# Fitting a minibinder to the toxin RelE

An exposed leucine sits midway across a helical patch on the addiction module toxin RelE from the Patescibacteria group, with aromatic rings, lysines and a short loop nearby. This patch is the target of a 94-residue minibinder.

Target sequence: MKYDFKGNSIKEFSKLPRKVQLQIKQKLELYLSSLSPLDFAEHLTDFELGEYRFRIGDYRVAFDVEDDTAKILKVGHRKDMYR

Starting binder: GIEGDIEKIKKVAKKGIKLSGDMVFPAIYQLMEYLAKGQISIKEAIKILKMAVEILKGDLEELIEAGESEELINNYKELISLMEALIKKLEALQ

Computed backbone of the complex, before any changes:
């Protein structure tokens, strides 16, 4: 599965420390390279942030799946993700 | 052999799942299952194994700095060692 940043999510990602950006990219690539990538995500049926969420350390990556691509909608620290 | 190394990695990854909530451990376990079943090519398995080793090494540095439990730290070290050995064996088949 590929991934792509949508809307303001690329700006949110770019503001993170470089070490955190690398950590997020490495884990995204690992999980999305799996034959069943969504097994590693939380399903967010009750939230407006997206269908799914990866947990990467203290960070969260919310996304929808469209055309075998994770469309990243929001990236942030768990304490700031829903503010 | 390679099959034995796969089973060792699965056991250590499963222990990591119990010690940690990090999804890197389920991802490694699933990779080993696909490799054992021939559902992933050797070339692609090497690529993904190398990605996971880099992740584990970075995580290990942070765990040590944070003073995490010796059990969790040793689990990471063991997993890295086993995965590096498997990568070498798989590369020898290429």
């Amino acid at each position: 599965m590929k991934y792509d940043f949508k809307g303001n999510s690329i700006k949110e990602f770019s503001k993170l420390p470089r070490k955190v950006q690398l950590q997020i990219k490495q884990k995204l690539e690992l999980y999305l390279s799996s034959l069943s990538p969504l097994d590693f995500a939380e399903h967010l049926t009750d939230f407006e942030l997206g269908e799914y969420r990866f947990r990467i350390g203290d960070y969260r990556v919310a996304f929808d799946v469209e055309d075998d691509t994770a469309k990243i909608l929001k990236v942030g620290h768990r304490k700031d993700m829903y503010r | 052999g390679i099959e034995g190394d796969i089973e060792k990695i699965k056991k250590v990854a499963k222990k990591g799942i119990k010690l940690s909530g990090d999804m890197v451990f389920p991802a490694i376990y699933q990779l080993m299952e696909y490799l054992a079943k021939g559902q992933i090519s050797i070339k692609e398995a090497i690529k993904i194994l190398k990605m996971a080793v880099e992740i584990l090494k970075g995580d290990l540095e942070e765990l040590i700095e944070a003073g995490e439990s010796e059990e969790l730290i040793n689990n990471y070290k063991e997993l890295i060692s086993l995965m590096e050995a498997l990568i070498k064996k798989l590369e020898a088949l290429q």

All structures here, and the verdicts on binding drawn from them, are computed rather than measured. Each mutant edits the incumbent, meaning the best binder so far, and is compared with it.

## 1. p.Gln39Ser + p.Ile55Glu

Binder loop residue Gln39 grazes target Leu35, while Ile55 in helix 3 rests against target Gln26, Lys27 and Leu30. Could these edits cost the binder some grip?

Yes, the predicted grip loosens greatly, and no reliable pose emerges. Burying a charge beside target Leu30 is a likely cause, though the edits are not separated.

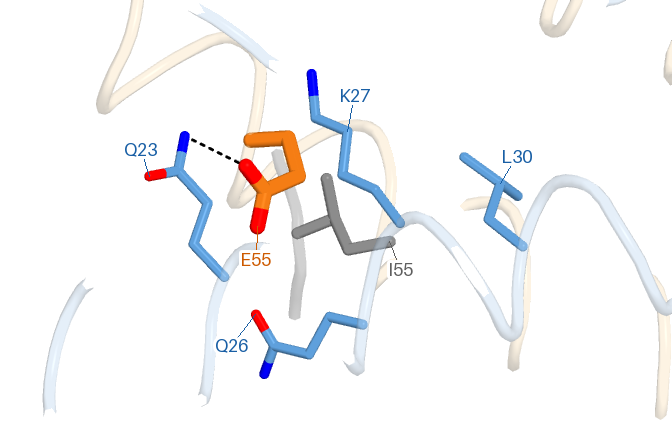
The p.Ile55Glu edit, old side chain gray and new orange, with target Gln23, Gln26, Lys27 and Leu30 in blue. Dashes in these pictures mark polar contacts in a single prediction; the discussion ignores those that don't recur across predictions.

## 2. p.Ala52Arg + p.Asp59Ile

In binder helix 3, Ala52 brushes target Leu30 and Asp59 forms a salt bridge with target Lys27. Would this mutant bind more weakly than the incumbent, or more strongly?

Much more weakly, the prediction says, and its placement is uncertain. Arginine may crowd the leucine, while isoleucine cannot pair with a charge.

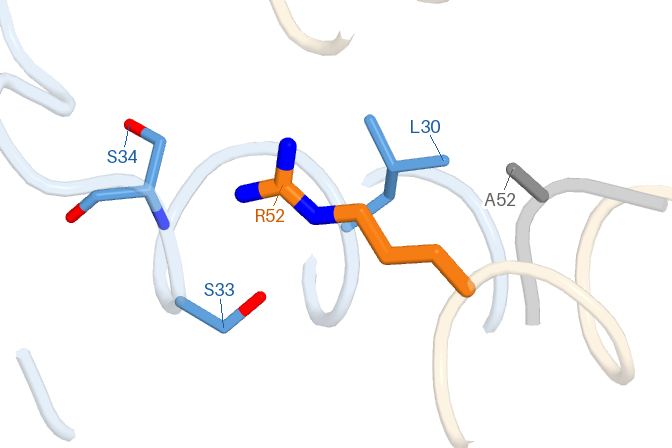
The p.Ala52Arg edit near target Leu30, Ser33 and Ser34.

## 3. p.Val24Trp + p.Met51Phe

Binder Val24 in helix 2 lightly touches target Leu30 and Tyr31; Met51 in helix 3 lies against target Glu29 and Leu30. With these edits, would the complex be more or less stable?

Far less stable as modelled, with no convincing arrangement. The rigid rings may be too bulky around target Leu30.

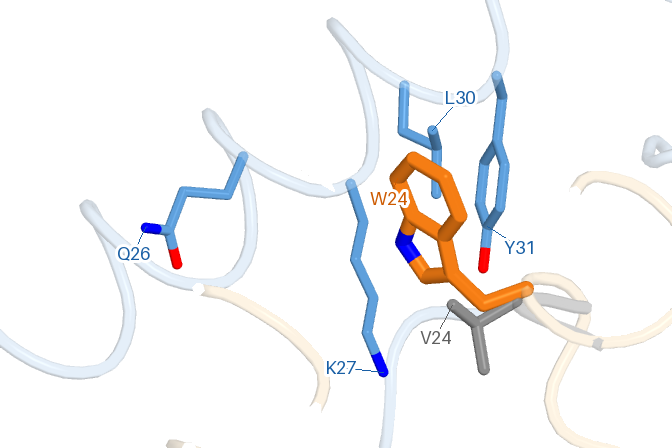
The p.Val24Trp edit, overlaid on the incumbent's pose, with target Lys27, Leu30 and Tyr31.

## 4. p.Pro26Phe + p.Asp59Gly

Binder Pro26 in helix 2 leans on target Phe40, and Asp59 pairs with target Lys27. Are these edits likely to make the binder stickier?

No, predicted binding is about unchanged, so the incumbent stays. The phenylalanine meets target Asp39 and Phe40, while glycine gives up the salt bridge. Either the effects offset each other or both are small.

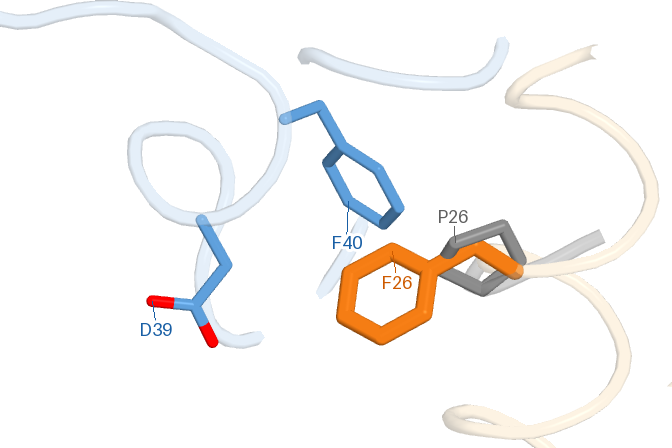
The p.Pro26Phe edit beside target Asp39 and Phe40.

## 5. p.Ala27Gly + p.Ala52Glu

Binder Ala27 in helix 2 nestles among target Leu30, Tyr31 and Phe40, and Ala52 skims that leucine. True or false: this mutant no longer binds as well as the incumbent?

True, it is predicted to bind far less well and has no dependable pose. Glycine removes a methyl group and can loosen helices, while glutamate brings charge to a nonpolar spot. Either could be responsible.

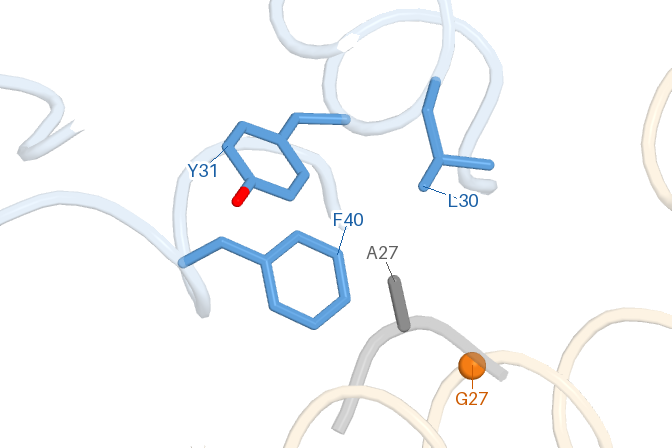
The p.Ala27Gly edit, overlaid on the incumbent's pose, with target Leu30, Tyr31 and Phe40.

## 6. p.Asp22Phe + p.Glu62Ile

Binder Asp22, in a loop, and Glu62, in helix 3, form salt bridges with target Lys27 and Lys19, respectively. Is this mutant affinity-enhancing, affinity-reducing or neutral?

Affinity-reducing in the prediction, with no clear docking position. Removing both acids probably leaves the target's lysines less well matched.

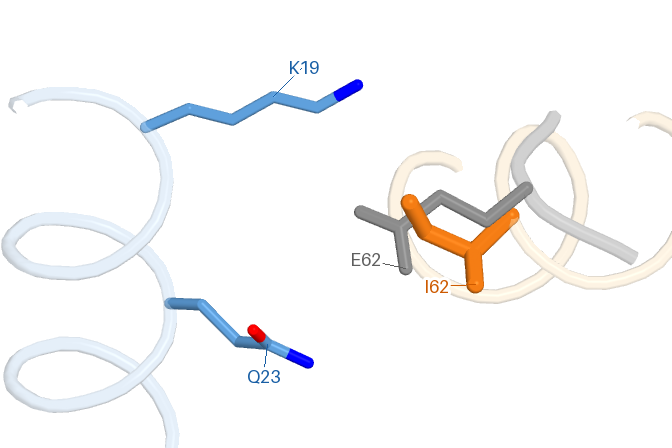
The p.Glu62Ile edit, overlaid on the incumbent's pose, with target Lys19 and Gln23.

## 7. p.Ser20Thr

Binder Ser20 in helix 1 makes no lasting contact with the target. Could this edit cost the binder some grip?

No, the predicted grip tightens, and this mutant becomes the incumbent. Threonine also stays off the target, but binder Val24 now settles against target Leu30, while binder Ala27 loses target Tyr31. The helices may shift subtly; no direct contact explains the gain.

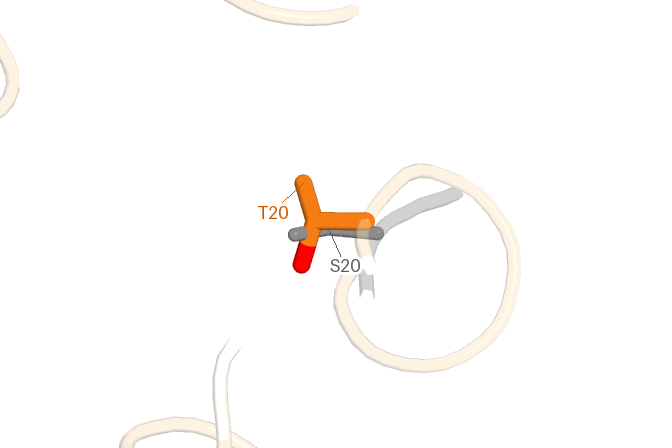
The p.Ser20Thr edit, with no target residue close enough to draw.

## 8. p.Pro26Tyr + p.Ile55Asp

Binder Pro26 touches target Phe40, and Ile55 covers target Gln26, Lys27 and Leu30. Would this mutant bind more weakly or more strongly?

Far more weakly, by computation, and without a trustworthy pose. Since mutant 4 accommodates a ring at binder position 26, suspicion falls on the aspartate, a charge in place of nonpolar packing.

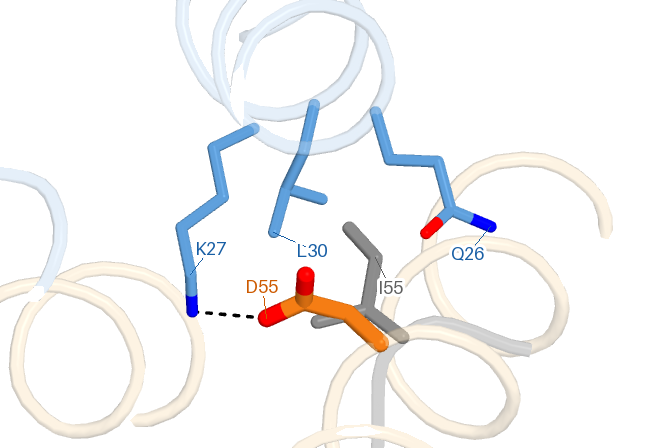
The p.Ile55Asp edit facing target Gln26, Lys27 and Leu30.

## 9. p.Pro26Ala + p.Asp59Glu

Binder Pro26 sits on target Phe40, and Asp59 bridges to target Lys27. If these edits go in, is the complex more or less stable?

More stable as modelled, and both carry forward. Each new residue keeps its predecessor's partner. Binder Val24 gains a backbone hydrogen bond to target Tyr31, and binder Ile40 and Met51 reach target Leu35 and Ser33, respectively. Alanine may relax helix 2, or the longer acid may allow better seating.

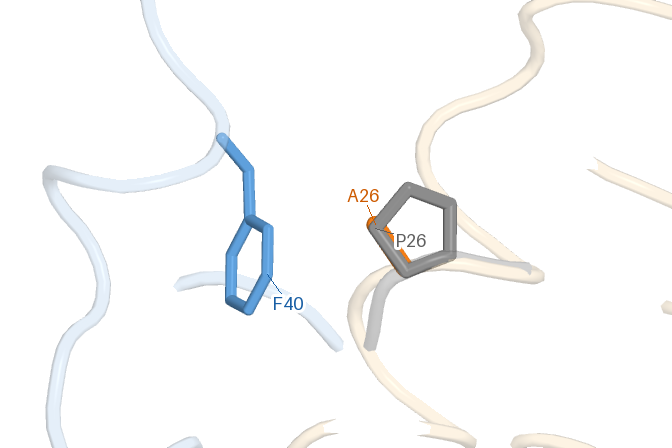
The p.Pro26Ala edit beside target Phe40.

## 10. p.Ile55His

Binder Ile55 presses on target Gln26, Lys27 and Leu30. Is histidine likely to make the binder stickier?

No, it is predicted to be much less sticky, with no settled pose. A flat, polar ring seems a poor substitute for a branched hydrocarbon here.

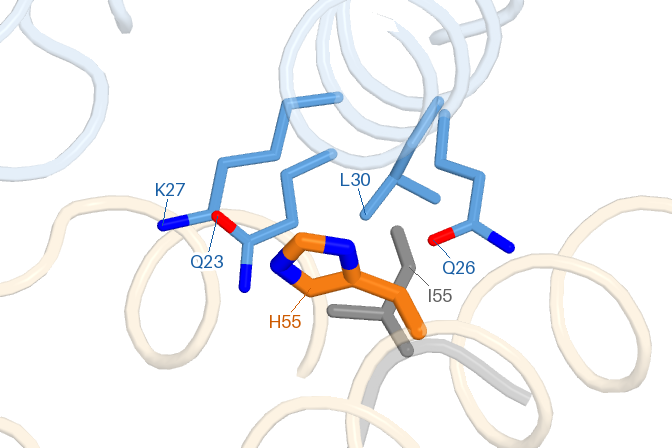
The p.Ile55His edit among target Gln23, Gln26, Lys27 and Leu30.

## 11. p.Leu31Ala + p.Glu44His

Binder Leu31 in helix 2 has no regular target partner, and Glu44 in helix 3 just reaches target Ser33. True or false: this mutant binds less well than the incumbent?

False; it is predicted to bind better and takes over as incumbent. Histidine hydrogen-bonds to the backbone of target Ser33 and lies against target Leu35, although binder Ala52 eases off target Leu30. The new hold on the loop plausibly helps, but Ala31, still off the target, could contribute indirectly.

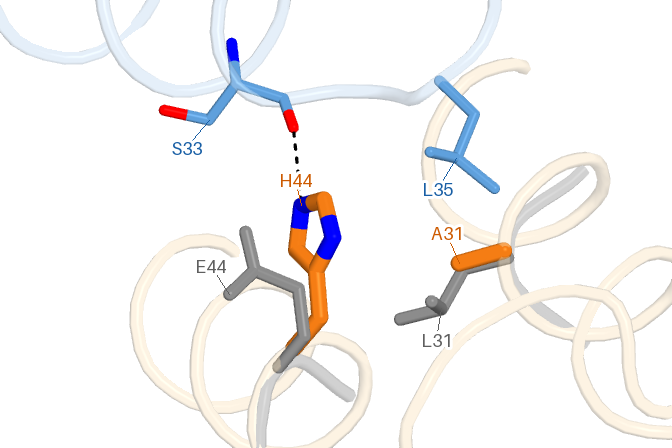
The p.Leu31Ala + p.Glu44His edits with target Ser33 and Leu35.

## 12. p.Asp22Glu + p.Ile55Leu

Binder Asp22 pairs with target Lys27, and Ile55 fits against target Gln26, Lys27 and Leu30. Do these edits enhance affinity, reduce it or leave it alone?

They sharply reduce predicted affinity. Leucine keeps the same partners, but glutamate drops the salt bridge. Binder Val24 and Glu62 lose their hydrogen bonds to target Tyr31 and Gln23, and His44 slips off target Leu35. Side-chain length or branching apparently matters even when the chemistry is conserved.

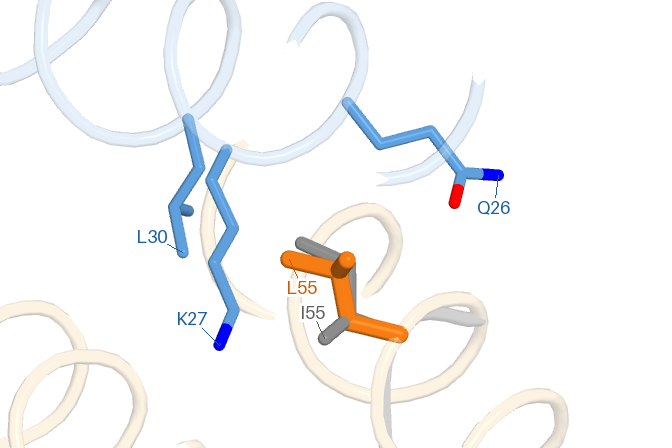
The p.Ile55Leu edit against target Gln26, Lys27 and Leu30.

## 13. p.Glu54Leu

Binder Glu54 in helix 3 only skims target Gln26. Could leucine cost the binder some grip?

No, the predicted grip stays about as before, and the incumbent remains. Leucine makes the same glancing contact, suggesting a peripheral position.

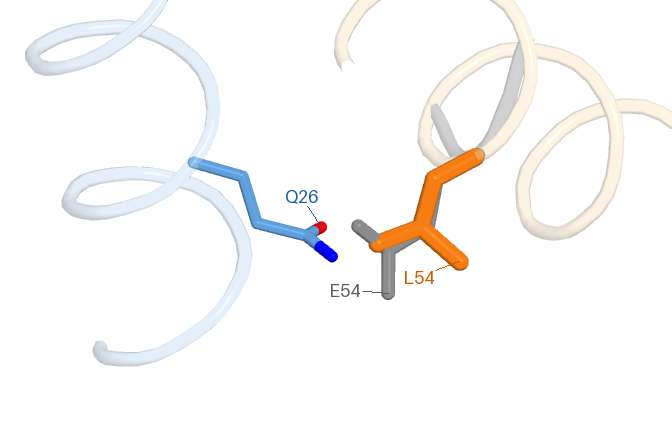
The p.Glu54Leu edit near target Gln26.

## 14. p.Met23Lys

Binder Met23 in helix 2 lies across target Tyr31 and Phe40. Would the lysine mutant bind more weakly or more strongly?

Probably neither; the predictions are roughly equal, and methionine stays. Lysine touches both rings, presumably using its hydrocarbon stem much as methionine does.

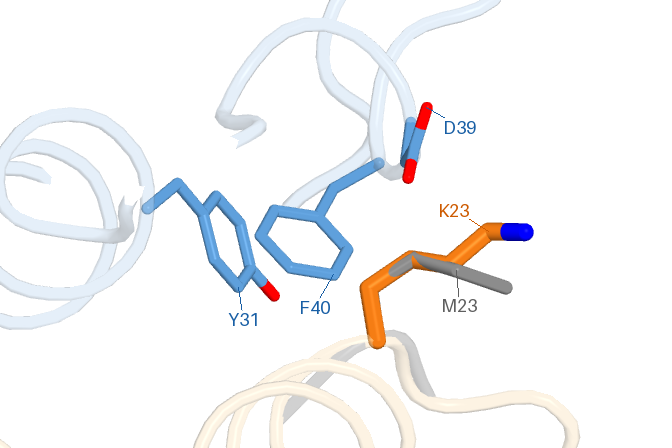
The p.Met23Lys edit with target Tyr31, Asp39 and Phe40.

## 15. p.Lys14Glu + p.Met23Pro

Binder Lys14 in helix 1 has no persistent target contact, while Met23 spans target Tyr31 and Phe40. Would these edits leave the complex more or less stable?

Less stable, as computed. Glutamate stays off the target, and proline keeps only Tyr31. Binder Ala27 regains that tyrosine, but Val24 and Ile48 lose target Leu30 and Ser33, respectively. Proline's short reach is a plausible cause, though the charge reversal may contribute.

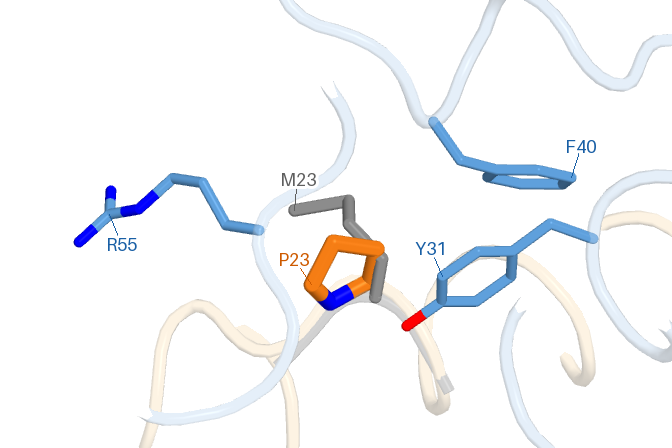
The p.Met23Pro edit with target Tyr31, Phe40 and Arg55.

## 16. p.Ile55Arg

Binder Ile55 abuts target Gln26, Lys27 and Leu30. Is arginine likely to make the binder stickier?

No, expected binding falls steeply, and the binder cannot be placed reliably. A long, positive side chain probably suits neither the nonpolar surface nor the neighbouring target lysine.

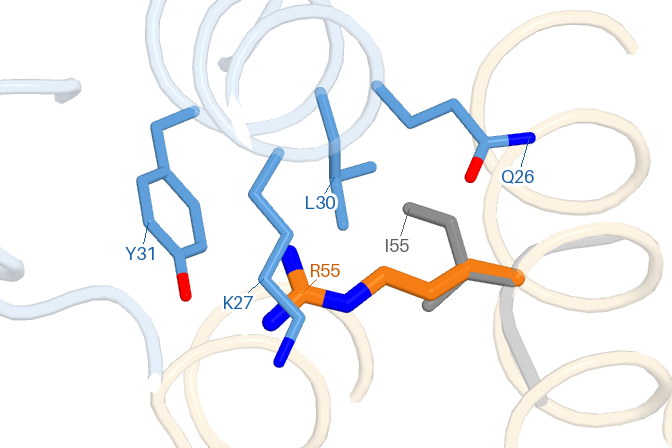
The p.Ile55Arg edit, overlaid on the incumbent's pose, with target Gln26, Lys27, Leu30 and Tyr31.

## 17. p.Ile40Asn + p.Met51Trp

Binder loop residue Ile40 touches target Leu35, and Met51 runs along target Glu29, Leu30 and Ser33. True or false: this mutant binds less well than the incumbent?

True, far less well in the prediction, which offers no credible pose. Tryptophan may overfill the space, as phenylalanine may in mutant 3, while asparagine removes nonpolar surface.

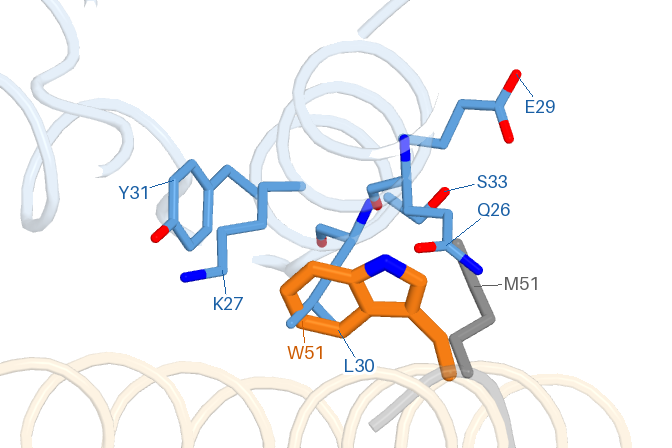
The p.Met51Trp edit, overlaid on the incumbent's pose, with target Glu29, Leu30 and Ser33.

## 18. p.Ile40Trp + p.Ala52Met

Binder Ile40 rests on target Leu35, and Ala52 scarcely meets target Leu30. Is this mutant affinity-enhancing, affinity-reducing or neutral?

Strongly affinity-reducing, as modelled. Methionine engages target Leu30, but tryptophan finds no steady partner. Binder Val24 loses that leucine, and binder Gln30 trades target Ser36 for a hydrogen bond to target Ser34. The added bulk may push the interface out of register.

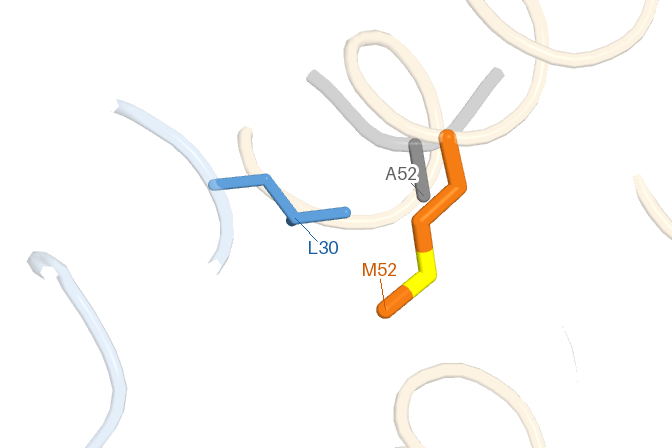
The p.Ala52Met edit beside target Leu30.

## What this target wants

Mutant 11 is the best design, with far better predicted binding than the start. It carries p.Ser20Thr + p.Pro26Ala + p.Leu31Ala + p.Glu44His + p.Asp59Glu.

Final binder: GIEGDIEKIKKVAKKGIKLTGDMVFAAIYQAMEYLAKGQISIKHAIKILKMAVEILKGELEELIEAGESEELINNYKELISLMEALIKKLEALQ

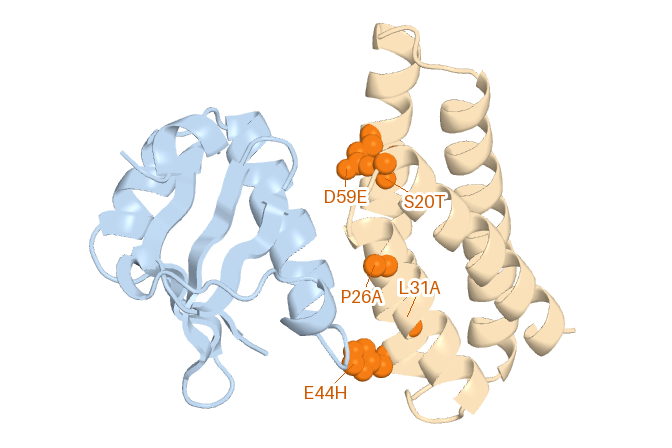
The final complex, target pale blue and binder pale orange, with side chains that differ from the start as orange spheres.

The predictions favor a snug, nonpolar fit around target Leu30, supplied by binder Val24, Ala27, Ile48, Met51 and Ile55. Next to it, binder Met23 and Ala26 cover target Phe40, and a flexible lysine serves about as well as that methionine.

At the rim, they favor acids facing the lysines: binder Asp22 and Glu59 for target Lys27, and binder Glu62 for target Lys19. The target's Ser33 to Ser36 stretch takes hydrogen bonds and packing from binder Gln30, Tyr34 and His44, with Ile40 adding nonpolar contact. Away from the interface, threonine is preferred to serine at binder position 20.

The clearest things to avoid are histidine or a charge at binder position 55. Paired edits also argue, less directly, against extra bulk at binder positions 24, 40, 51 and 52, and against assuming that a conservative swap is harmless.